An antibody Fv against a cro/C1-type helix-turn-helix protein

The binder covers a mostly helical patch on an HTH cro/C1-type domain-containing protein from Bacillota. The patch combines a short loop with exposed backbone, a helix bearing two arginines and a leucine, and the end of a second helix nearby.

The target sequence is: MTKKVIVKIHELTKEKGISLRELSRLTDIRHAALSELANQKRQNINFKHIEKIAEAFNIEDIRDIIDFDKNNY

The starting Fv is: VH: EVQLVESGGGLVQPGGSLRLSCAASGFDITKVSMHWVRQAPGKGLEWVASILLVLDKTYYADSVKGRFTISADTSKNTAYLQMNSLRAEDTAVYYCARTFDLSTDNLAMAYWGQGTLVTVSS VL: DIQMTQSPSSLSASVGDRVTITCRASQSIDDDLAWYQQKPGKAPKLLIYSATSLQSGVPSRFSGSRSGTDFTLTISSLQPEDFATYYCQQDYSTRSTFGEGTKVEIK

In silico complex, binder last:
Amino acid sequence: MTKKVIVKIHELTKEKGISLRELSRLTDIRHAALSELANQKRQNINFKHIEKIAEAFNIEDIRDIIDFDKNNY
Amino acid sequence: EVQLVESGGGLVQPGGSLRLSCAASGFDITKVSMHWVRQAPGKGLEWVASILLVLDKTYYADSVKGRFTISADTSKNTAYLQMNSLRAEDTAVYYCARTFDLSTDNLAMAYWGQGTLVTVSS
Amino acid sequence: DIQMTQSPSSLSASVGDRVTITCRASQSIDDDLAWYQQKPGKAPKLLIYSATSLQSGVPSRFSGSRSGTDFTLTISSLQPEDFATYYCQQDYSTRSTFGEGTKVEIK
């Protein structure tokens, strides 16, 4: 079994009915960086980005932003 | 048809209070960002406050922070600006405006009301 | 806050002239710039959004362009109804800011 990290940003934006562009404005994260994070284009996660996203969505549980893939049987 | 109608302007003494209303029709205010923008006589446009209801976020210009409160009543589809501790420099036409839908990539203020005049004078 | 330096503060031109108005942002704002037209006694009207995109119902003689932090509104052939004041606005930040405006007078 291999644990895989998933990023739930697209789910959050869809749920709230906001664009990734609006999230970029709300978080002051460059749109390209936010897109790369949302699409998992890099193997790094910036702590400050996670904090800014949590603040924008009023999130208390980090698993609403990043989690493990639940398809590990 | 998108419409924004401001009301509640008038003459008030320094230190006084007013509440402005922005009645919206033709769209749901929870799907956009609502703004107050003011224009002093013979001057340019100044952003005052914004509300993003879907995320419970409010933002204020430094010149009004602590004195003005933006709010909304979704059941009436109406935004408000409570203005306290008014000063002569707050004299302006106050416009409400909305953005394009928040789900789009476009954040410009697409629709504006006609404005309401606030005069702060001794 | 992001400062928007708009120039000129006013200009006079004849019908048919090409008119150019500029705004400079004090930092990078990507394409998050809008242009508004305001006629005396009226509310502002959106002309251009996202630096270059023409709002629905706006005549094609209006266009926007960007070079770095410099933004330009162009009216290709000035018409009598274009007498107005024009404002740029950045919507990059939640603390939006406007340029000081450019008054266009028709000779």
């Amino acid at each position: 079994m291999t644990k895989k990290v998933i990023v739930k940003i697209h789910e959050l934006t869809k749920e709230k009915g906001i664009s990734l562009r609006e999230l970029s404005r709300l978080t002051d994260i460059r749109h390209a960086a936010l897109s790369e994070l949302a699409n998992q284009k890099r193997q790094n996660i910036n702590f400050k980005h996670i904090e800014k996203i949590a603040e924008a969505f009023n999130i208390e549980d980090i698993r609403d932003i990043i989690d493990f893939d639940k398809n590990n049987y | 048809e998108v419409q924004l109608v401001e009301s509640g302007g008038g003459l008030v003494q320094p230190g006084g209070s007013l509440r402005l209303s922005c009645a919206a029709s033709g769209f749901d205010i929870t799907k956009v960002s609502m703004h107050w923008v003011r224009q002093a006589p013979g001057k340019g446009l100044e952003w005052v406050a914004s509300i993003l209801l879907v995320l419970d976020k409010t933002y204020y210009a430094d010149s009004v922070k602590g004195r003005f409160t933006i709010s909304a009543d979704t059941s009436k589809n109406t935004a408000y600006l409570q203005m306290n501790s008014l000063r002569a420099e707050d004299t302006a036409v106050y416009y409400c405006a909305r953005t394009f839908d928040l789900s789009t990539d476009n954040l410009a203020m697409a629709y504006w009301g006609q404005g309401t005049l606030v005069t702060v004078s001794s | 806050d992001i400062q928007m330096t708009q120039s000129p503060s006013s200009l006079s031109a004849s019908v048919g002239d090409r008119v150019t108005i500029t705004c400079r942002a004090s930092q990078s704002i990507d394409d998050d710039l809008a242009w508004y037209q305001q006629k005396p006694g009226k509310a502002p009207k959106l002309l251009i959004y996202s630096a270059t995109s023409l709002q629905s119902g706006v005549p094609s003689r209006f266009s926007g362009s960007r070079s770095g932090t410099d933004f330009t509104l162009t009216i290709s052939s000035l018409q009598p109804e274009d007498f107005a004041t024009y404002y740029c606005q950045q919507d990059y930040s939640t603390r939006s800011t406007f340029g000081e405006g450019t008054k266009v007078e028709i000779k």

All structures and outcomes here come from computation, and none has been measured. Numbering runs sequentially along each chain, not by an antibody scheme. Binder residues are called heavy or light, and the rest belong to the target.

At the start, heavy CDR-H2 covers K16, L26 and the stretch from E55 to N58. Heavy CDR-H3 hydrogen-bonds to G17 and S19 and lies across R21, E22 and R25. Light D30 and D32 form salt bridges with R21, while light T94 rests against R25 and L26.

Predicted binding for the first candidate, light D32E/T94V/S96P, is stronger than for the starting design. The longer light E32 keeps the salt bridge to R21 and also lies along its side chain, although light D30 loses its bridge. Light V94 meets R25 and L26 as threonine did, with a methyl replacing the hydroxyl, which may suit these aliphatic surfaces. Light position 96 makes no lasting contact either way. The credit cannot be divided, and all three changes enter the working design.

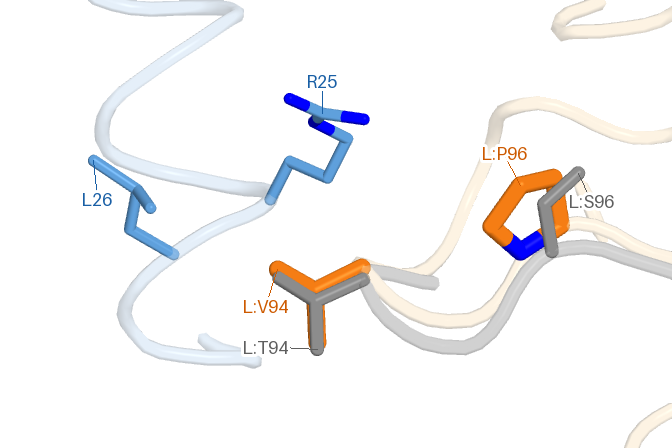
Light T94V/S96P near R25 and L26, with old side chains gray, new ones orange and target residues blue. Each close-up shows one of several predicted models, with close polar atoms joined by dashes; the text counts only contacts that most of the models share.

With heavy K57D, affinity is expected to fall. The lysine hydrogen-bonds to the E55 backbone and to N58 while leaning on A56. Aspartate loses all of this and only grazes L26, and the backbone bond from heavy L55 to N58 goes too. A short acid is probably a poor substitute for a long hydrogen-bond donor at a helix end rich in carbonyls. The lysine stays.

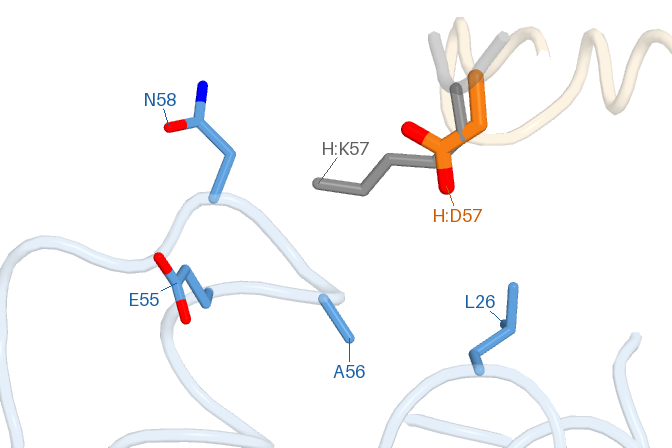
Heavy K57D with target L26, E55, A56 and N58.

Heavy S103Q with light D91H/S93L is a predicted loss for binding. Heavy Q103 keeps the main-chain bond to G17 and adds contact there, light H91 gains a backbone hydrogen bond with R25, and light L93 remains marginal. Against that, heavy L107 comes away from R21. Losing this contact, or the acid near R25, could outweigh the gains, but the cause is unresolved and the set is dropped.

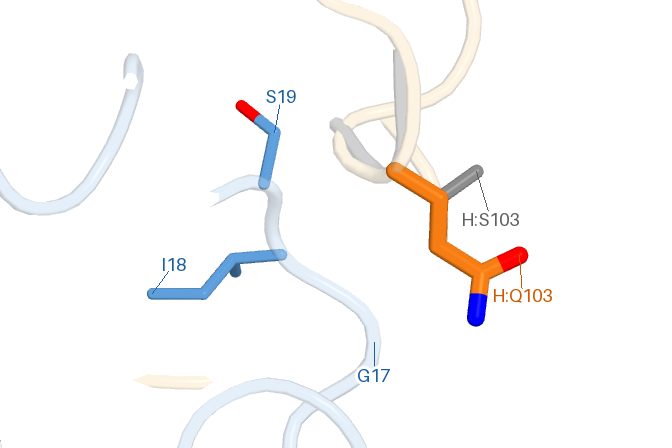
Heavy S103Q beside target G17, I18 and S19.

For heavy D105N, modelled binding stays put. Both side chains rest against R21 without a salt bridge, so the aspartate's charge appears to contribute little. The working design is unchanged.

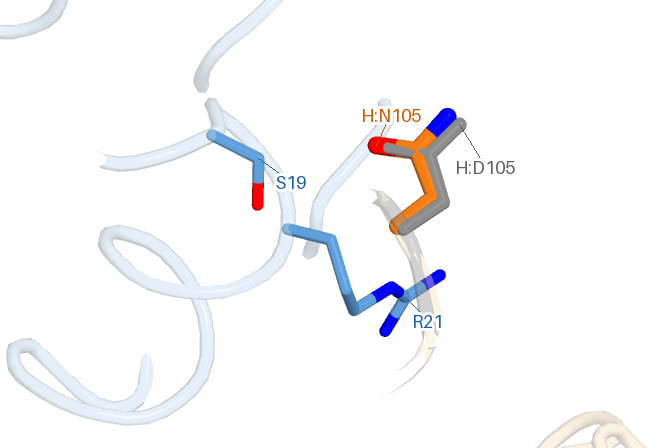
Heavy D105N near target S19 and R21.

Binding for heavy V54I/T104S/L107F is predicted to be weaker than for the working design. Heavy I54 still meets K16, heavy S104 keeps the backbone bond to S19, and heavy F107 covers R21, E22 and R25 as leucine did. Light D91 even gains a backbone bond with R25. The contacts do not explain the loss, and none of these changes is kept.

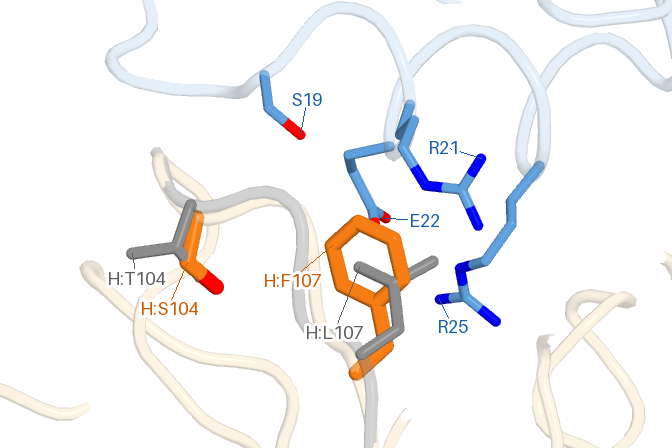
Heavy L107F/T104S with target S19, R21, E22 and R25.

With heavy S33E, computed affinity holds about level. Serine hardly reaches R25, whereas glutamate forms a salt bridge with it, and light D30 regains its bridge to R21. But the new acid also sits close to E22, and repulsion plausibly cancels the benefit. The serine remains.

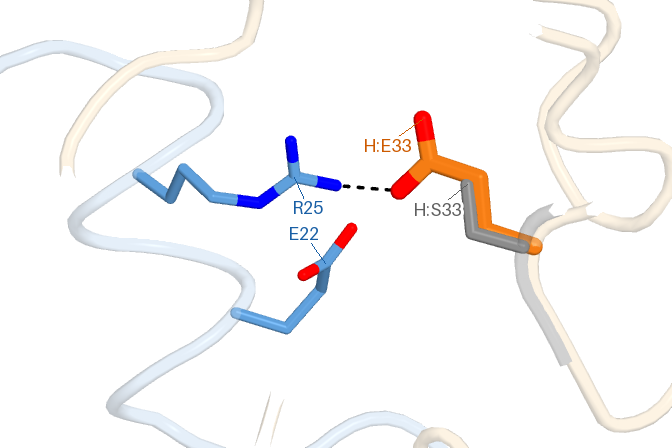
Heavy S33E alongside target E22 and R25.

Heavy K31R/D105E with light D31N is a predicted gain. Where lysine had no stable contact, heavy R31 lies against G17 and hydrogen-bonds to the backbone of K16 and G17, a natural role for a guanidinium group. Heavy E105 keeps its contact with R21 and now reaches far enough for a salt bridge. Light position 31 stays out of contact. Either heavy change could be responsible, and all three are carried forward.

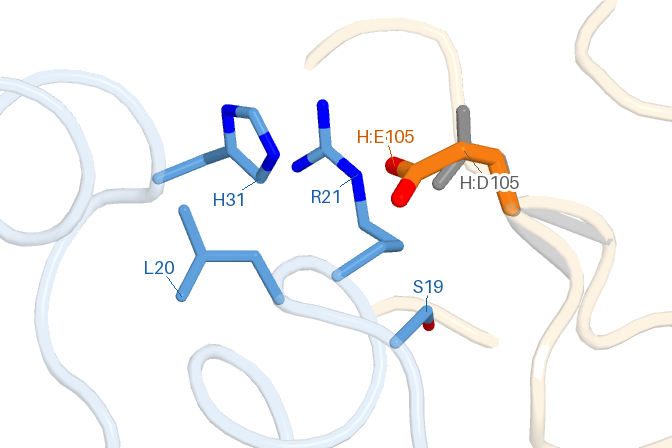
Heavy D105E with target S19, L20, R21 and H31.

For heavy L55R with light E32Y/V94A, predicted binding drops sharply. The complex can no longer be placed reliably, so only the old contacts can guide us. Heavy L55 lay against K16 and F57, where arginine would bring positive charge beside a lysine. Tyrosine removes the light E32 salt bridge to R21, and alanine offers less surface to R25 and L26. Any of these could hurt, and all are discarded.

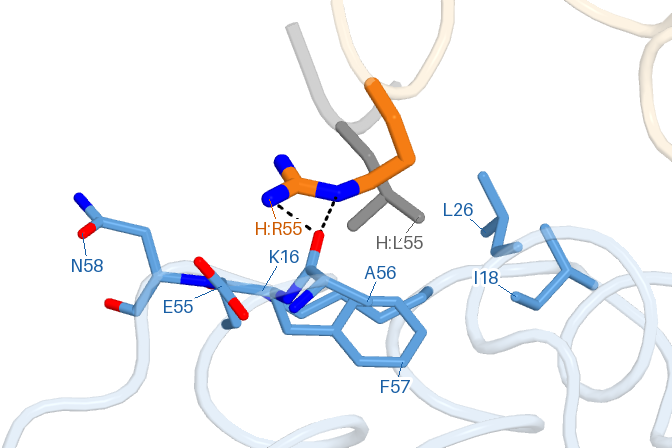
Heavy L55R amid target K16, I18, L26 and E55 to N58.

Binding for heavy L52I/L102P with light D91K is predicted to be far below that of the working design, with no dependable arrangement of the complex. Heavy L102 had contacted I18 and E22 and shared main-chain hydrogen bonding with S19. Proline lacks an amide hydrogen and constrains the loop, making it a reasonable suspect. However, isoleucine also reshapes the contact with L26, and lysine puts a positive charge near R25. The set is not kept.

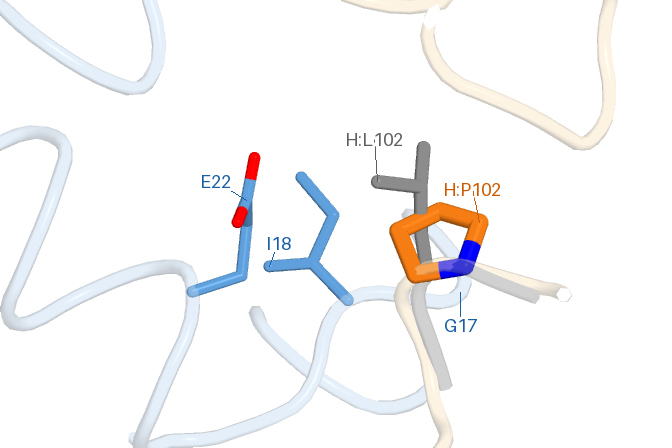
Heavy L102P near target G17, I18 and E22.

With light Y92N, affinity is expected to stay much the same. Tyrosine and asparagine both just brush R25, so the ring seems to do little at this edge. The working design retains the tyrosine.

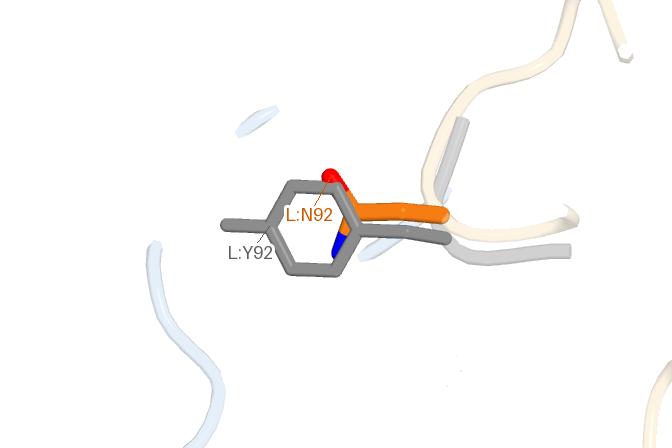
Light Y92N, with no target residue close enough to be drawn.

Heavy N106R is a modelled gain for binding. Neither residue holds a contact with the target, and heavy L102 actually loses an extra backbone bond to S19 while keeping its main-chain pairing. The contacts offer no explanation, though an effect on the shape of CDR-H3 is conceivable. The arginine joins the working design.

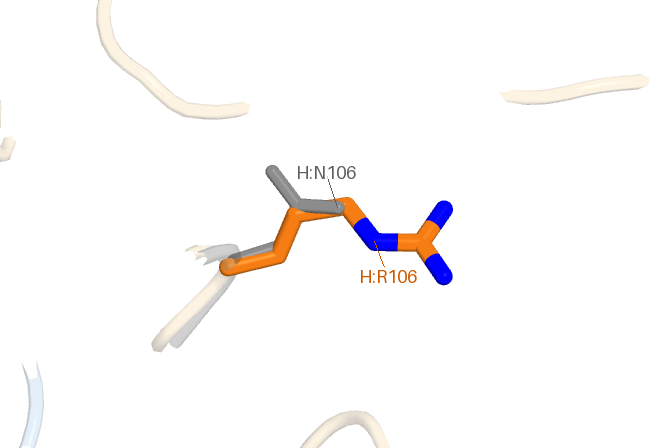
Heavy N106R, with no target residue near enough to show.

For heavy R31S/E105D with light E32D, predicted binding goes down. Serine gives up everything heavy R31 did at K16 and G17. Light D32 keeps the salt bridge but no longer lies along R21. Heavy position 105 touches R21 either way, and the glutamate's bridge is already absent from the working design. The lost reach at heavy 31 and light 32 is the likelier cause, and the longer residues stay.

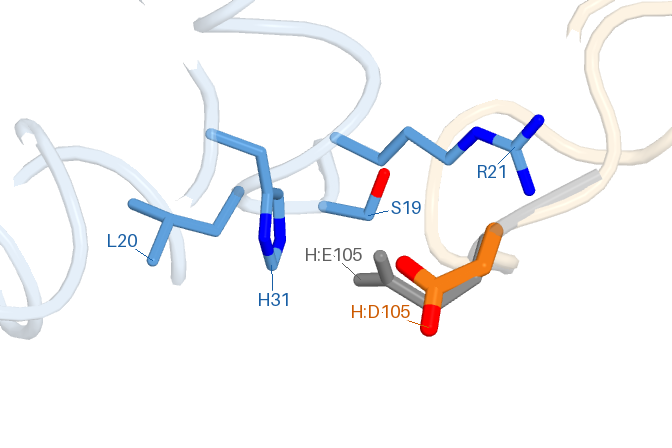
Heavy E105D with target S19, L20, R21 and H31.

Predicted binding for heavy L52P is far weaker than for the working design. Leucine sits firmly against L26, which proline scarcely reaches. Heavy L55 picks up contact with L26, and heavy R31 loses its bond to the K16 backbone. This suggests both a lost hydrophobic contact and a disturbance of the neighbouring loops. The leucine is retained.

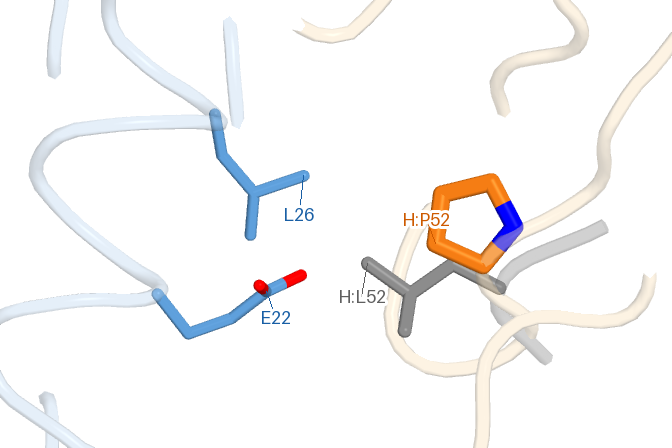
Heavy L52P near target E22 and L26.

With heavy L102Q, affinity is expected to fall steeply, and the modelled complex becomes uncertain. Glutamine could still make the main-chain bond to S19, so the leucine side chain itself appears important, probably as a nonpolar partner for I18 and the stem of E22. That also fits the earlier candidate with proline here. Heavy L102 stays.

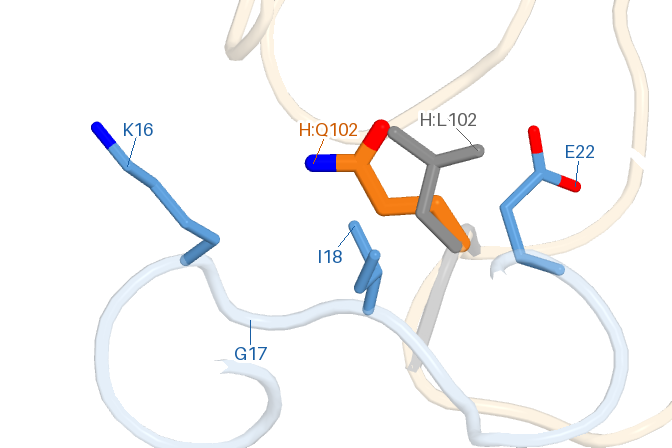
Heavy L102Q with target K16, G17, I18 and E22.

Heavy L107Y with light E32R/Y92L is a large predicted loss. Heavy Y107 touches and hydrogen-bonds to R25 but gives up the leucine's contacts with R21 and E22. Light R32 lies against R21 and bonds to its backbone, yet replaces a salt bridge with like charges side by side. The light D30 bridge, present again in the working design, is lost too. Light L92 stays peripheral, and light S93 gains a backbone bond with R25. Repulsion and poorer coverage of the helix probably outweigh the new bonds, so the set is dropped.

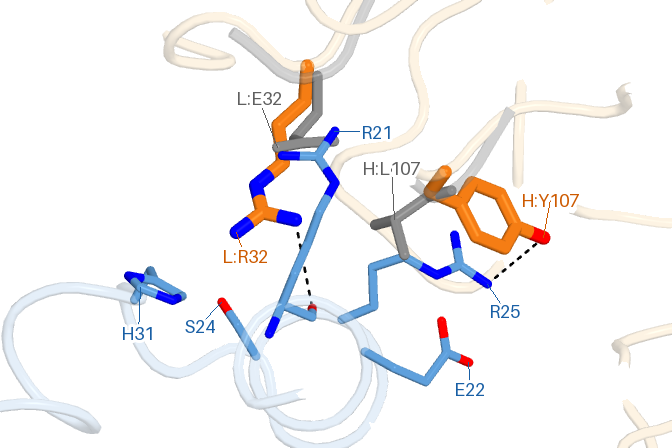
Heavy L107Y and light E32R with target R21, E22, S24, R25 and H31.

The best design overall carries heavy K31R/D105E/N106R and light D31N/D32E/T94V/S96P. It is predicted to bind far better than the start, with a confidently modelled interface.

Its sequence is: VH: EVQLVESGGGLVQPGGSLRLSCAASGFDITRVSMHWVRQAPGKGLEWVASILLVLDKTYYADSVKGRFTISADTSKNTAYLQMNSLRAEDTAVYYCARTFDLSTERLAMAYWGQGTLVTVSS VL: DIQMTQSPSSLSASVGDRVTITCRASQSIDNELAWYQQKPGKAPKLLIYSATSLQSGVPSRFSGSRSGTDFTLTISSLQPEDFATYYCQQDYSVRPTFGEGTKVEIK

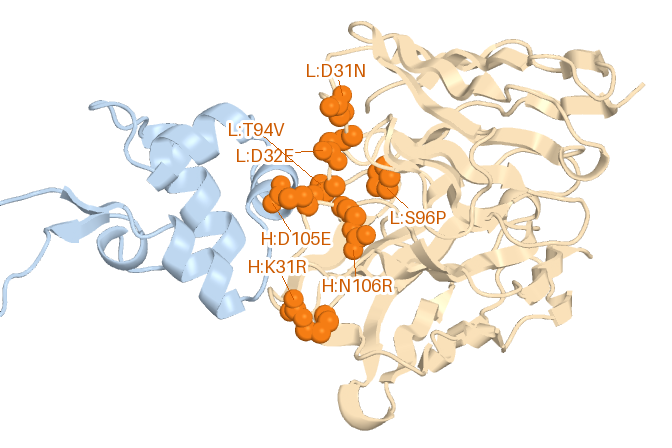
The final complex, with the target pale blue, the binder pale orange and side chains that differ from the start as orange spheres.

For this target, the predictions favor leucine at heavy 102 against I18 and E22, leucine at heavy 52 against L26, and lysine at heavy 57 reaching E55 and N58. Single changes support each of these. Heavy 102 to 104 also maintain the backbone bonds to G17 and S19, and arginine is preferred at heavy 106 for reasons that remain unclear. Evidence from grouped changes points, less firmly, to arginine at heavy 31 for the K16 and G17 backbone, and to acids around R21, particularly glutamate at light 32. It also supports aliphatic residues at heavy 55, heavy 107 and light 94.

The predictions argue against proline at heavy 52, a polar replacement at heavy 102 and an acid at heavy 57. More tentatively, they discourage aromatic rings at heavy 107 and positive charge facing R21. A new salt bridge to R25 offers little predicted benefit if it also puts an acid beside E22.